The target is a Rieske domain-containing protein from Bacteria candidate phyla.

Target sequence: MWYTITRSDHLPLNGTLALRHHGWRVLLVRTAEGVFALEDKCPHQEQTMGGGLVEGHTISCPWHSVTVDLRTGVILKDMGFLGMPPMRVFQVREENGAILVDLPEGPPPPPPPLADD

Starting minibinder: GEDAEVFYGIMLALVRAARAKKGGEYDPEVLKRYKKLEKIVAPLAKEIYATKDKKEKLRLRKKLLAAVENNTEGFEDALRGQKKFLRRVIRRAQ

Computed backbone of the complex, before any changes:
């Protein structure tokens, strides 16, 4: 379902915007080629990727230097945490000065149980 | 944990400094310094996260502080708080 998430002018070039919408953690990223949207859960310990370094079609998580392809969610670089699945990518549009994201109806699934770390 | 917060604070401060240019474009010289410091501190952070021995973990934290202090050129104000926080982490572990 498409939701209006924020205004286009709230997201500058190489900027990020981390927010919650209907229980989903959404990260918006503006690049020279457009806006991308991911579930804002860094593969390592589910930290926000807000404020990360944006280069080309990638963002690097400031928490653990994990680099992610914004188009696909694929993990390009990590600190040796092999086998991480791709991050969830959301469809995104800009229309009439607003950024819209296609989010699943209903709340996100609960996280799997984690070992204390 | 506190070690991850130290690394996060360092990296975030550097990205903010790099994006201080108008229009959101990175300052190329600041970005170069970001990447230089990242190459030094990220492996140390990884070692710190993996280390369970308290004495070795403390040694690595001191090594991280020295690396940051020796590579602060152009970021002294931006990294002042992160260095102070890391010094506090070191003191509490002693």
């Amino acid at each position: 379902m498409w939701y209006t998430i924020t205004r286009s002018d709230h997201l500058p070039l190489n900027g990020t915007l981390a927010l919650r919408h209907h229980g989903w953690r959404v990260l918006l990223v503006r690049t020279a080629e457009g806006v991308f949207a991911l579930e804002d859960k860094c593969p390592h310990q589910e930290q926000t990727m807000g404020g990360g370094l944006v280069e080309g079609h990638t963002i690097s998580c400031p928490w653990h230097s994990v680099t992610v392809d914004l188009r696909t969610g694929v993990i390009l670089k990590d600190m040796g945490f092999l086998g991480m699945p791709p991050m969830r990518v959301f469809q995104v549009r800009e229309e009439n000065g607003a950024i819209l994201v296609d989010l699943p109806e209903g709340p996100p699934p609960p996280p799997p149980p984690l070992a204390d770390d | 944990g506190e070690d991850a917060e130290v690394f996060y604070g360092i990296m975030l401060a550097l990205v903010r400094a790099a994006r201080a240019k108008k229009g959101g474009e990175y300052d190329p010289e600041v970005l170069k310094r970001y990447k230089k410091l990242e190459k030094i501190v990220a492996p140390l952070a990884k070692e710190i996260y993996a280390t369970k021995d308290k004495k070795e973990k403390l040694r690595l934290r001191k090594k991280l502080l020295a690396a940051v202090e020796n590579n602060t050129e152009g970021f002294e104000d931006a990294l002042r708080g992160q260095k102070k926080f890391l010094r506090r982490v070191i003191r509490r572990a002693q």

All structures and binding effects described here come from predicting and scoring the complexes, not from measurement.

## Step 1: Tyr8Ser and Glu25Trp

Tyr8, in the binder's first helix, lies against target Pro62 and Trp63, while loop residue Glu25 only grazes target Leu13 and Asn14. With both replaced, predicted affinity decreases sharply, and the starting design remains the incumbent. The variant has no reliable binding mode. Serine may be too small to cover the two target rings, though the bulky new tryptophan could also interfere.

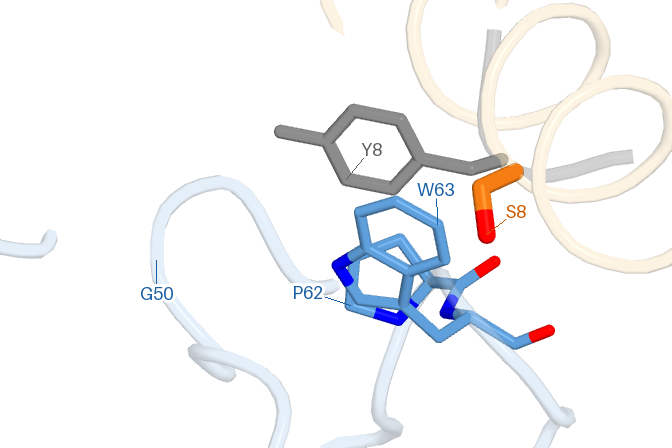
Tyr8Ser overlaid on the earlier pose near target Gly50, Pro62 and Trp63, with the old side chain gray, the new one orange and target residues blue. Throughout, dashed lines are the polar contacts of just the one model drawn; some don't hold up in repeat predictions, and the text doesn't count them.

## Step 2: Ile10Lys and Gly23Asn

Binder Ile10, in helix 1, makes no lasting target contact, and loop residue Gly23 just brushes target Leu13. The variant is far inferior by the score and cannot be placed with confidence. Contacts do not explain this; the binder's own fold may need a hydrophobic residue at 10 or glycine's flexibility at 23.

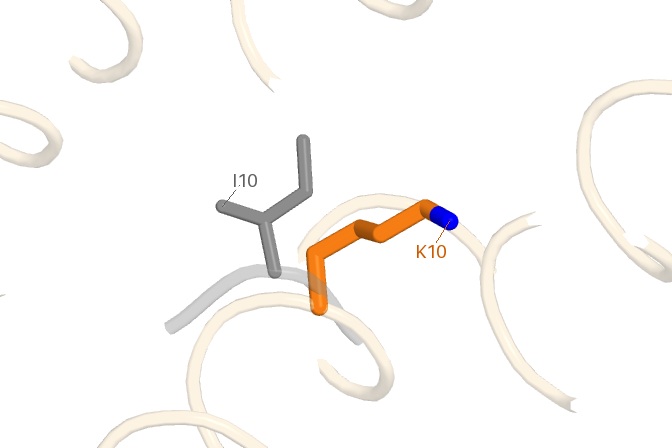
Ile10Lys, with no target residue close enough to draw.

## Step 3: Phe7Ile and Lys35Pro

Phe7 in helix 1 rests on target Trp63 and His64, and Lys35 in helix 2 forms a salt bridge with target Glu55. Predicted affinity decreases steeply, leaving no dependable model of the complex. Proline removes the charge and probably distorts the helix, while isoleucine gives up an aromatic face. Either could be responsible.

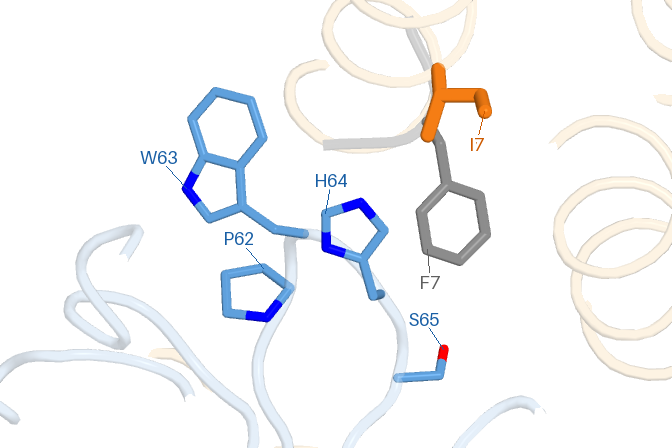
Phe7Ile overlaid on the earlier pose, beside target Trp63 and His64.

## Step 4: Val15Met and Tyr49Leu

Val15 in helix 1 sits against target Gly52 and Leu53; Tyr49 in helix 2 touches target His64. By the score this pair is inferior, and its position on the target is uncertain. Methionine may be too long for a spot so near the target backbone, or leucine may cover the histidine less well than a ring does.

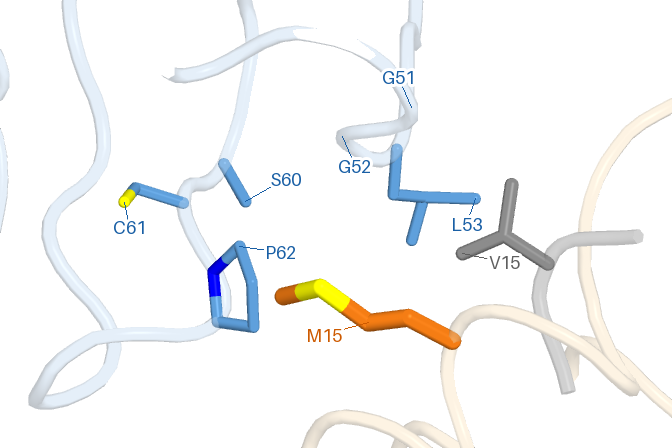
Val15Met near target Gly51, Gly52, Leu53 and Pro62.

## Step 5: Tyr26Ile and Lys52Glu

The binder's loop residue Tyr26 contacts target Asn14, Leu53 and Val54 and hydrogen-bonds to the Val54 backbone. Binder Lys52, in another loop, has no regular partner on the target. A large decrease in predicted affinity follows, with no credible docking. The tyrosine is the likelier cause, since isoleucine has neither its reach nor a side-chain hydrogen-bonding group.

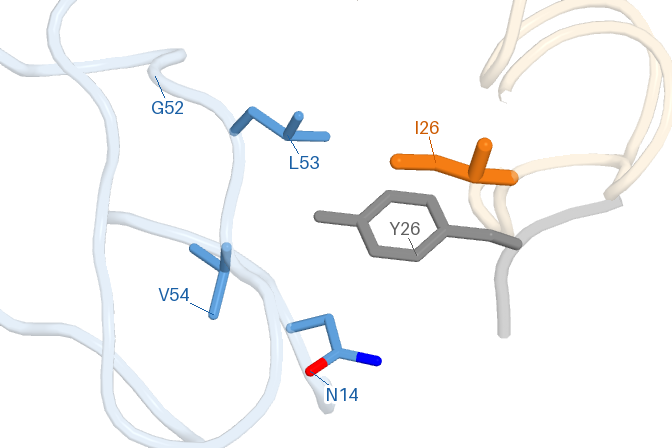
Tyr26Ile beside target Asn14, Leu53 and Val54.

## Step 6: Glu2Ala and Tyr26Lys

Glu2, at the start of helix 1, does not engage the target, whereas Tyr26 holds the strand carrying target Leu53 and Val54. The result is much inferior by the score, and no binding mode stands out. Lysine can donate hydrogen bonds, but its flexible, charged chain probably cannot stand in for a flat ring on these hydrophobic residues.

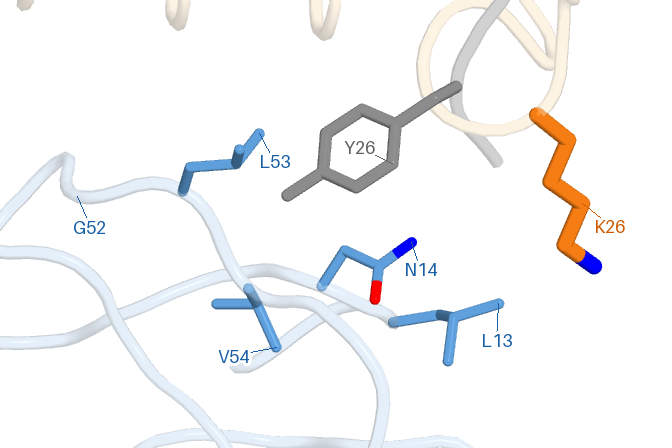
Tyr26Lys overlaid on the earlier pose, near target Asn14, Leu53 and Val54.

## Step 7: Tyr8Lys and Leu12Val

These residues lie one turn apart in helix 1, Tyr8 on target Pro62 and Trp63, and Leu12 on target Gly51. Predicted affinity increases, and the variant becomes the incumbent. Lys8 keeps both contacts, while Val12 touches Pro62 as well as Gly51. Lysine's methylene groups can plausibly cover the rings as serine could not, and the smaller valine may let the helix sit closer. Their separate contributions are unknown.

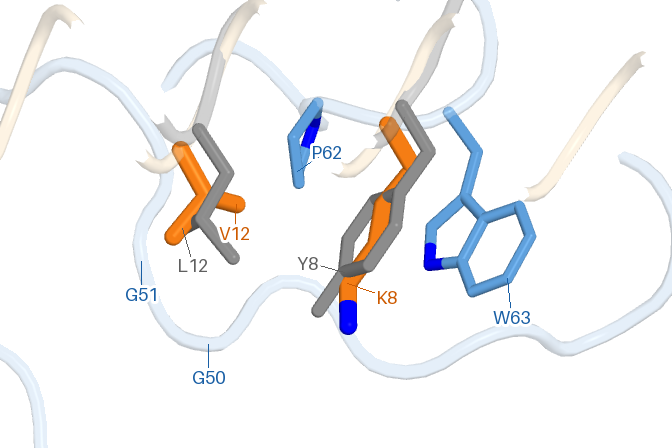
Tyr8Lys and Leu12Val with target Gly50, Gly51, Pro62 and Trp63.

## Step 8: Met11Arg and Tyr49Arg

Met11 in helix 1 leans on target Pro62, and Tyr49 now touches target His64 and Asp117. The double arginine variant is superior by the score and is carried forward.

Arg11 still lies against Pro62 and adds hydrogen bonds to target Ser65 and the backbone of Pro62 and Trp63. Arg49 contacts target Phe81 instead, and binder Arg19 gains target Gly15. Meanwhile, binder Phe7 loses its packing against Pro62 and Trp63, and binder Lys46 loses a hydrogen bond to the target's Met79 backbone. Arginine's ability to pack with its stem and bond with its tip probably suits this loop, although neither replacement is tested alone.

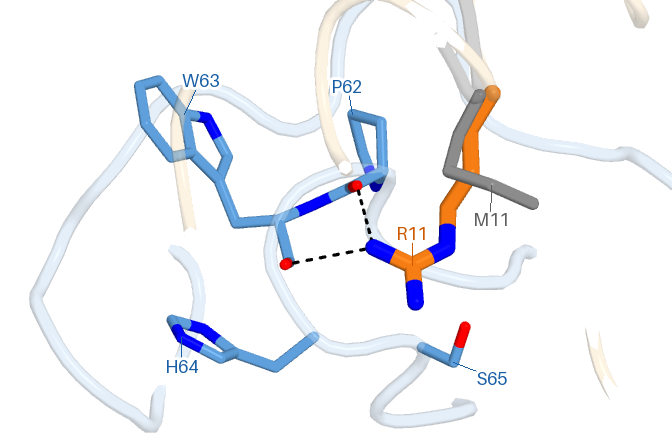
Met11Arg with target Pro62, Trp63, His64 and Ser65.

## Step 9: Tyr26Ile and Glu38Arg

Tyr26 still grips target Asn14, Leu53 and Val54, and Glu38 in helix 2 hydrogen-bonds to target Ser65. Replacing them decreases predicted affinity greatly and leaves the docking unresolved. Tyr26Ile has now scored poorly with two different partners, which points to the tyrosine. Arg38 may add harm by putting a hydrogen-bond donor where an acceptor was.

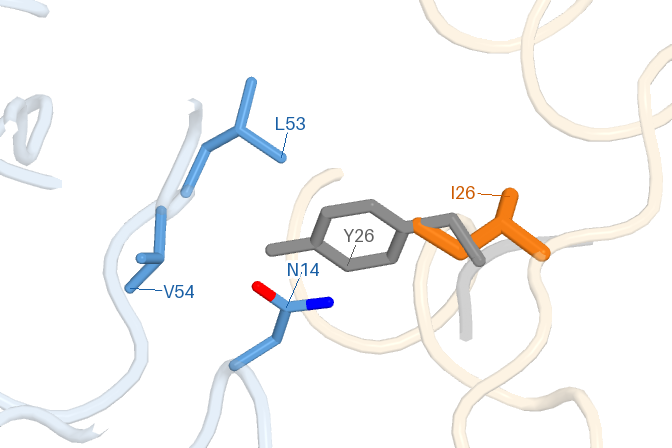
Tyr26Ile overlaid on the earlier pose, with target Asn14, Leu53 and Val54.

## Step 10: Glu25Lys and Tyr26Met

In the binder loop, Glu25 skims target Leu13 and Asn14, next to Tyr26 and its bond to the target's Val54 backbone. This variant is far inferior by the score, with no trustworthy placement. Methionine is long and hydrophobic, so those properties alone seem insufficient at 26, though the neighboring charge reversal may contribute.

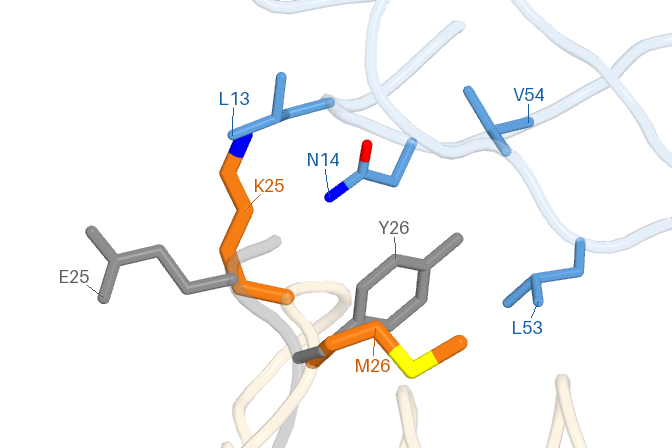
Tyr26Met and Glu25Lys overlaid on the earlier pose, near target Leu13, Asn14, Leu53 and Val54.

## Step 11: Arg19Met and Glu38Asp

Arg19 in helix 1 contacts target Asn14 and Gly15 and hydrogen-bonds to the Asn14 backbone; Glu38 bonds to target Ser65. Predicted affinity is essentially unchanged, so the incumbent stays. Met19 retains only the packing against Asn14, Asp38 preserves the Ser65 bond, and binder Val15 loses target Gly52. Apparently a long neutral chain can serve at 19, and a shorter carboxylate at 38.

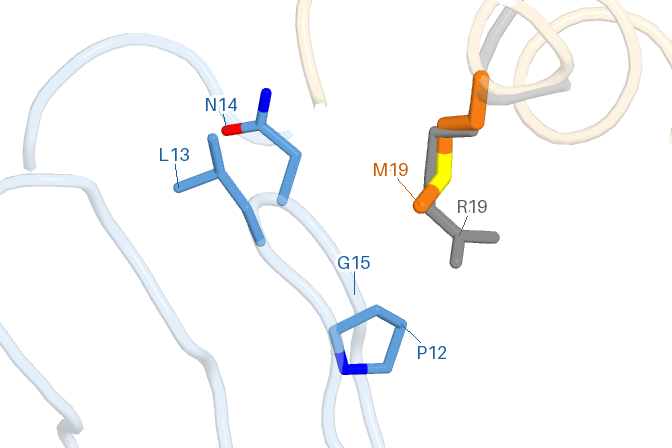
Arg19Met near target Leu13, Asn14 and Gly15.

## Step 12: Ala42Asn and Lys46Gln

Neither Ala42 nor Lys46, both in helix 2, has a persistent target contact in the incumbent. The pair proves superior by the score and is adopted. Asn42 lies against target Met79, and Gln46 hydrogen-bonds to that residue's backbone, restoring a link lost in step 8. The two neutral amides likely secure this helix to the target loop, but the gain cannot be divided between them.

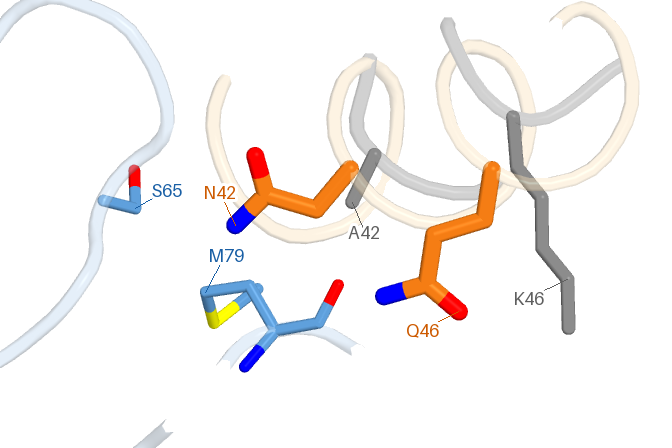
Ala42Asn and Lys46Gln with target Ser65 and Met79.

## Step 13: Tyr26Phe and Leu31Met

Tyr26 and Leu31, the latter in helix 2, both press on target Leu53, and the tyrosine also bonds to the target's Val54 backbone. Although both replacements are conservative, predicted affinity decreases markedly and the model finds no convincing complex. Phenylalanine lacks only the hydroxyl, suggesting that the hydrogen bond matters. Met31 could also disturb the packing around Leu53.

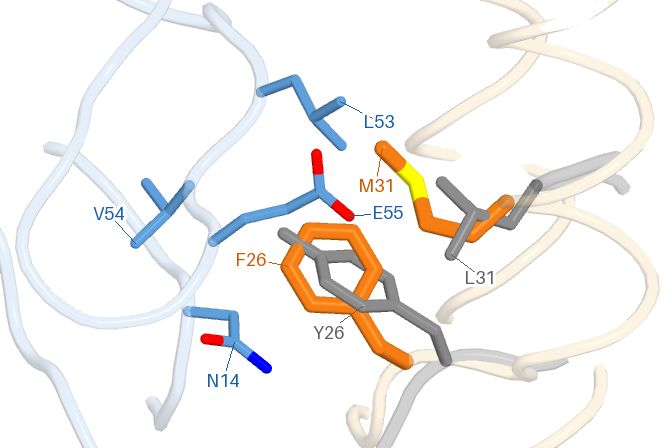
Tyr26Phe and Leu31Met overlaid on the earlier pose, with target Asn14, Leu53, Val54 and Glu55.

## Step 14: Asn42Asp and Arg49Tyr

Binder Asn42 touches target Met79, while Arg49 contacts target Phe81 and now also hydrogen-bonds to the Met79 backbone. The score rates the variant far inferior. Asp42 bonds to target Ser65 instead, Tyr49 returns to target His64, and binder Arg19 loses target Gly15. Both replaced positions let go of the Met79 loop, which probably costs more than the new contacts provide.

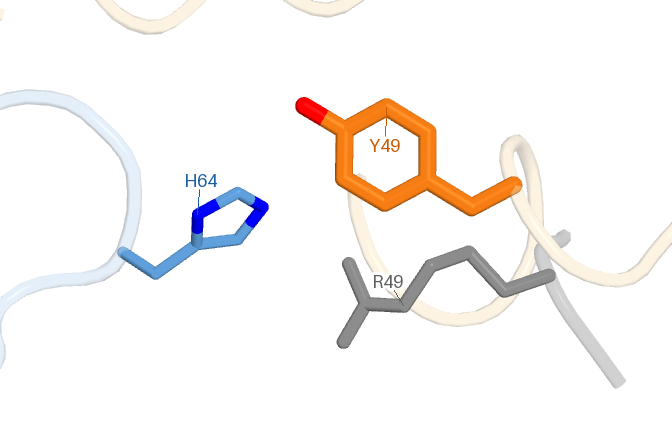
Arg49Tyr beside target His64, with the old binder laid onto the new pose.

## Step 15: Lys8Glu and Arg11Asn

Binder Lys8 lies across target Pro62 and Trp63, and Arg11 hydrogen-bonds to the backbone of both. Predicted affinity decreases heavily, and the binder's placement becomes unreliable. Asparagine is probably too short to reproduce arginine's bonds, and glutamate offers the rings less nonpolar surface than lysine or tyrosine does.

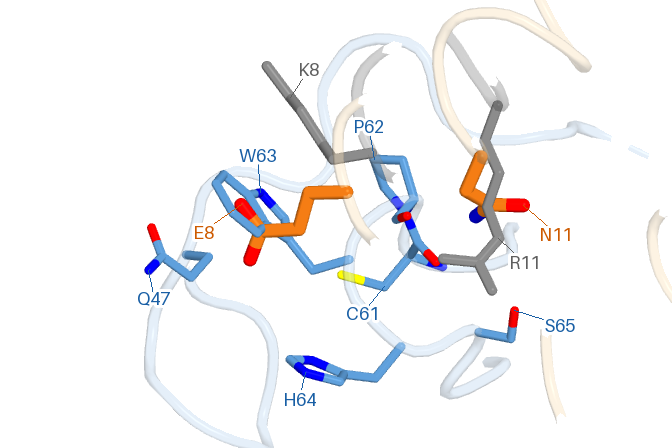
Arg11Asn and Lys8Glu overlaid on the earlier pose, near target Pro62, Trp63, His64 and Ser65.

## Step 16: Ala4Asn and Phe7Tyr

In helix 1, Ala4 touches target Trp63, and Phe7 now only grazes target Pro62. This design is much inferior by the score. Asn4 keeps Trp63 and adds a hydrogen bond to target His64, Tyr7 remains marginal, and binder Arg49 loses its bond to the target's Met79 backbone. These changes hardly explain so large a drop, but they show that a new hydrogen bond need not improve a design.

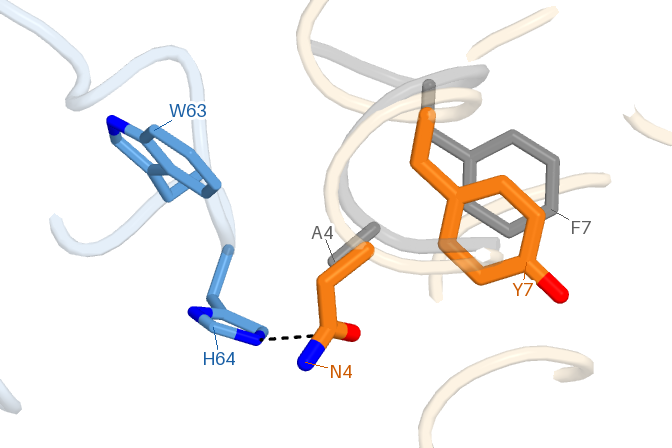
Ala4Asn and Phe7Tyr with target Trp63 and His64.

## Step 17: Arg19Ser and Asn42Phe

Binder Arg19 rests on target Asn14 and Gly15, and Asn42 on target Met79. The change brings a large decrease in predicted affinity and no well-defined complex. Serine probably cannot reach Asn14 as arginine and methionine do, and phenylalanine may crowd the space beside Met79.

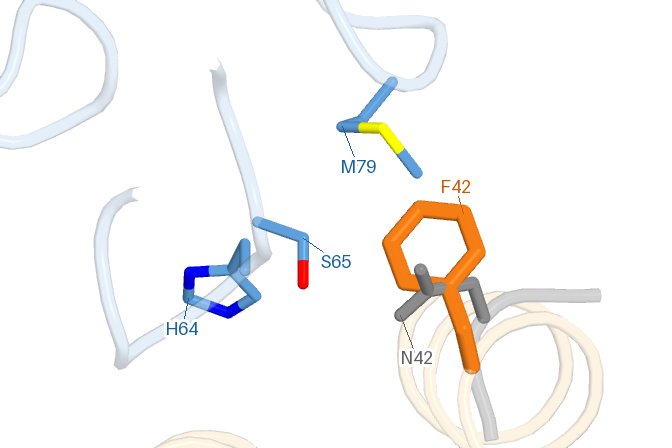
Asn42Phe overlaid on the earlier pose, near target His64, Ser65 and Met79.

## Step 18: Lys8Tyr and Arg19Ser

Binder Lys8 covers target Pro62 and Trp63, and Arg19 reaches target Asn14 and Gly15. By the score the variant is far inferior, and it is set aside. Tyr8 keeps both contacts, but Ser19 has no stable partner, and binder Arg49 loses its Met79 backbone bond. Since Arg19Ser also appears in step 17, it is the stronger suspect, though restoring tyrosine may undo part of step 7's gain.

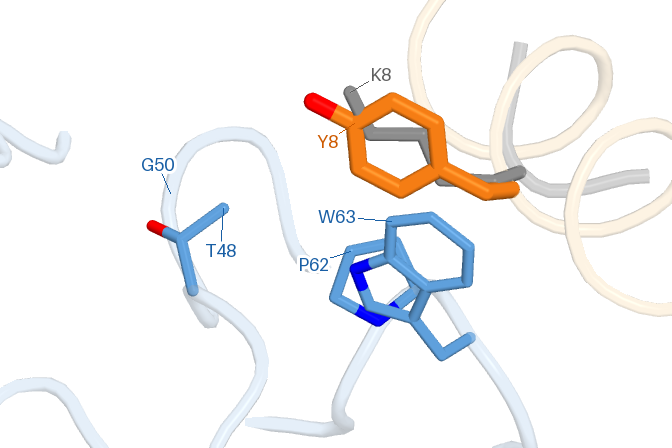
Lys8Tyr with target Thr48, Gly50, Pro62 and Trp63.

## The resulting design

The best design is the incumbent from step 12, carrying Tyr8Lys, Met11Arg, Leu12Val, Ala42Asn, Lys46Gln and Tyr49Arg. It is far superior to the start by the score, and its interface is predicted with confidence.

Final sequence: GEDAEVFKGIRVALVRAARAKKGGEYDPEVLKRYKKLEKIVNPLAQEIRATKDKKEKLRLRKKLLAAVENNTEGFEDALRGQKKFLRRVIRRAQ

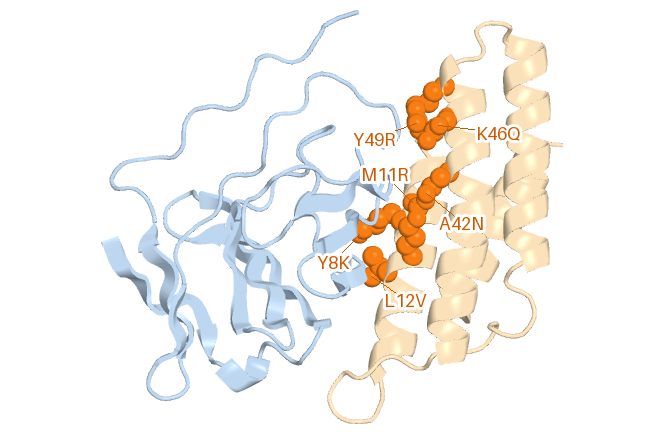
The final complex, with the target pale blue, the binder pale orange and side chains that differ from the start as orange spheres.

## What this target wants

Because the replacements come in pairs, single-position preferences are inferences. Around target Asn14 and the Leu53–Glu55 strand, the predictions favor tyrosine at binder position 26, providing both a ring and a backbone hydrogen bond. They also favor a long side chain at 19 and keeping Val15, Leu31 and the Lys35 salt bridge. Binder Gly24 and Tyr34 contact this region too but are untested.

At the target's Pro62–Trp63 loop, the predictions favor Ala4, lysine at 8 with compact valine at 12, and arginine at 11 to reach the backbone. Target Ser65 accepts either acidic residue at 38. At target Met79 and Phe81, they favor neutral amides at 42 and 46 and arginine at 49.

The changes to avoid, on these predictions, are replacing Tyr26, shortening 11 or 19, putting serine or glutamate at 8, introducing proline into helix 2, and trading the Met79 contacts for others. Ile10 and Gly23 are also best left alone, despite contributing almost no direct contact.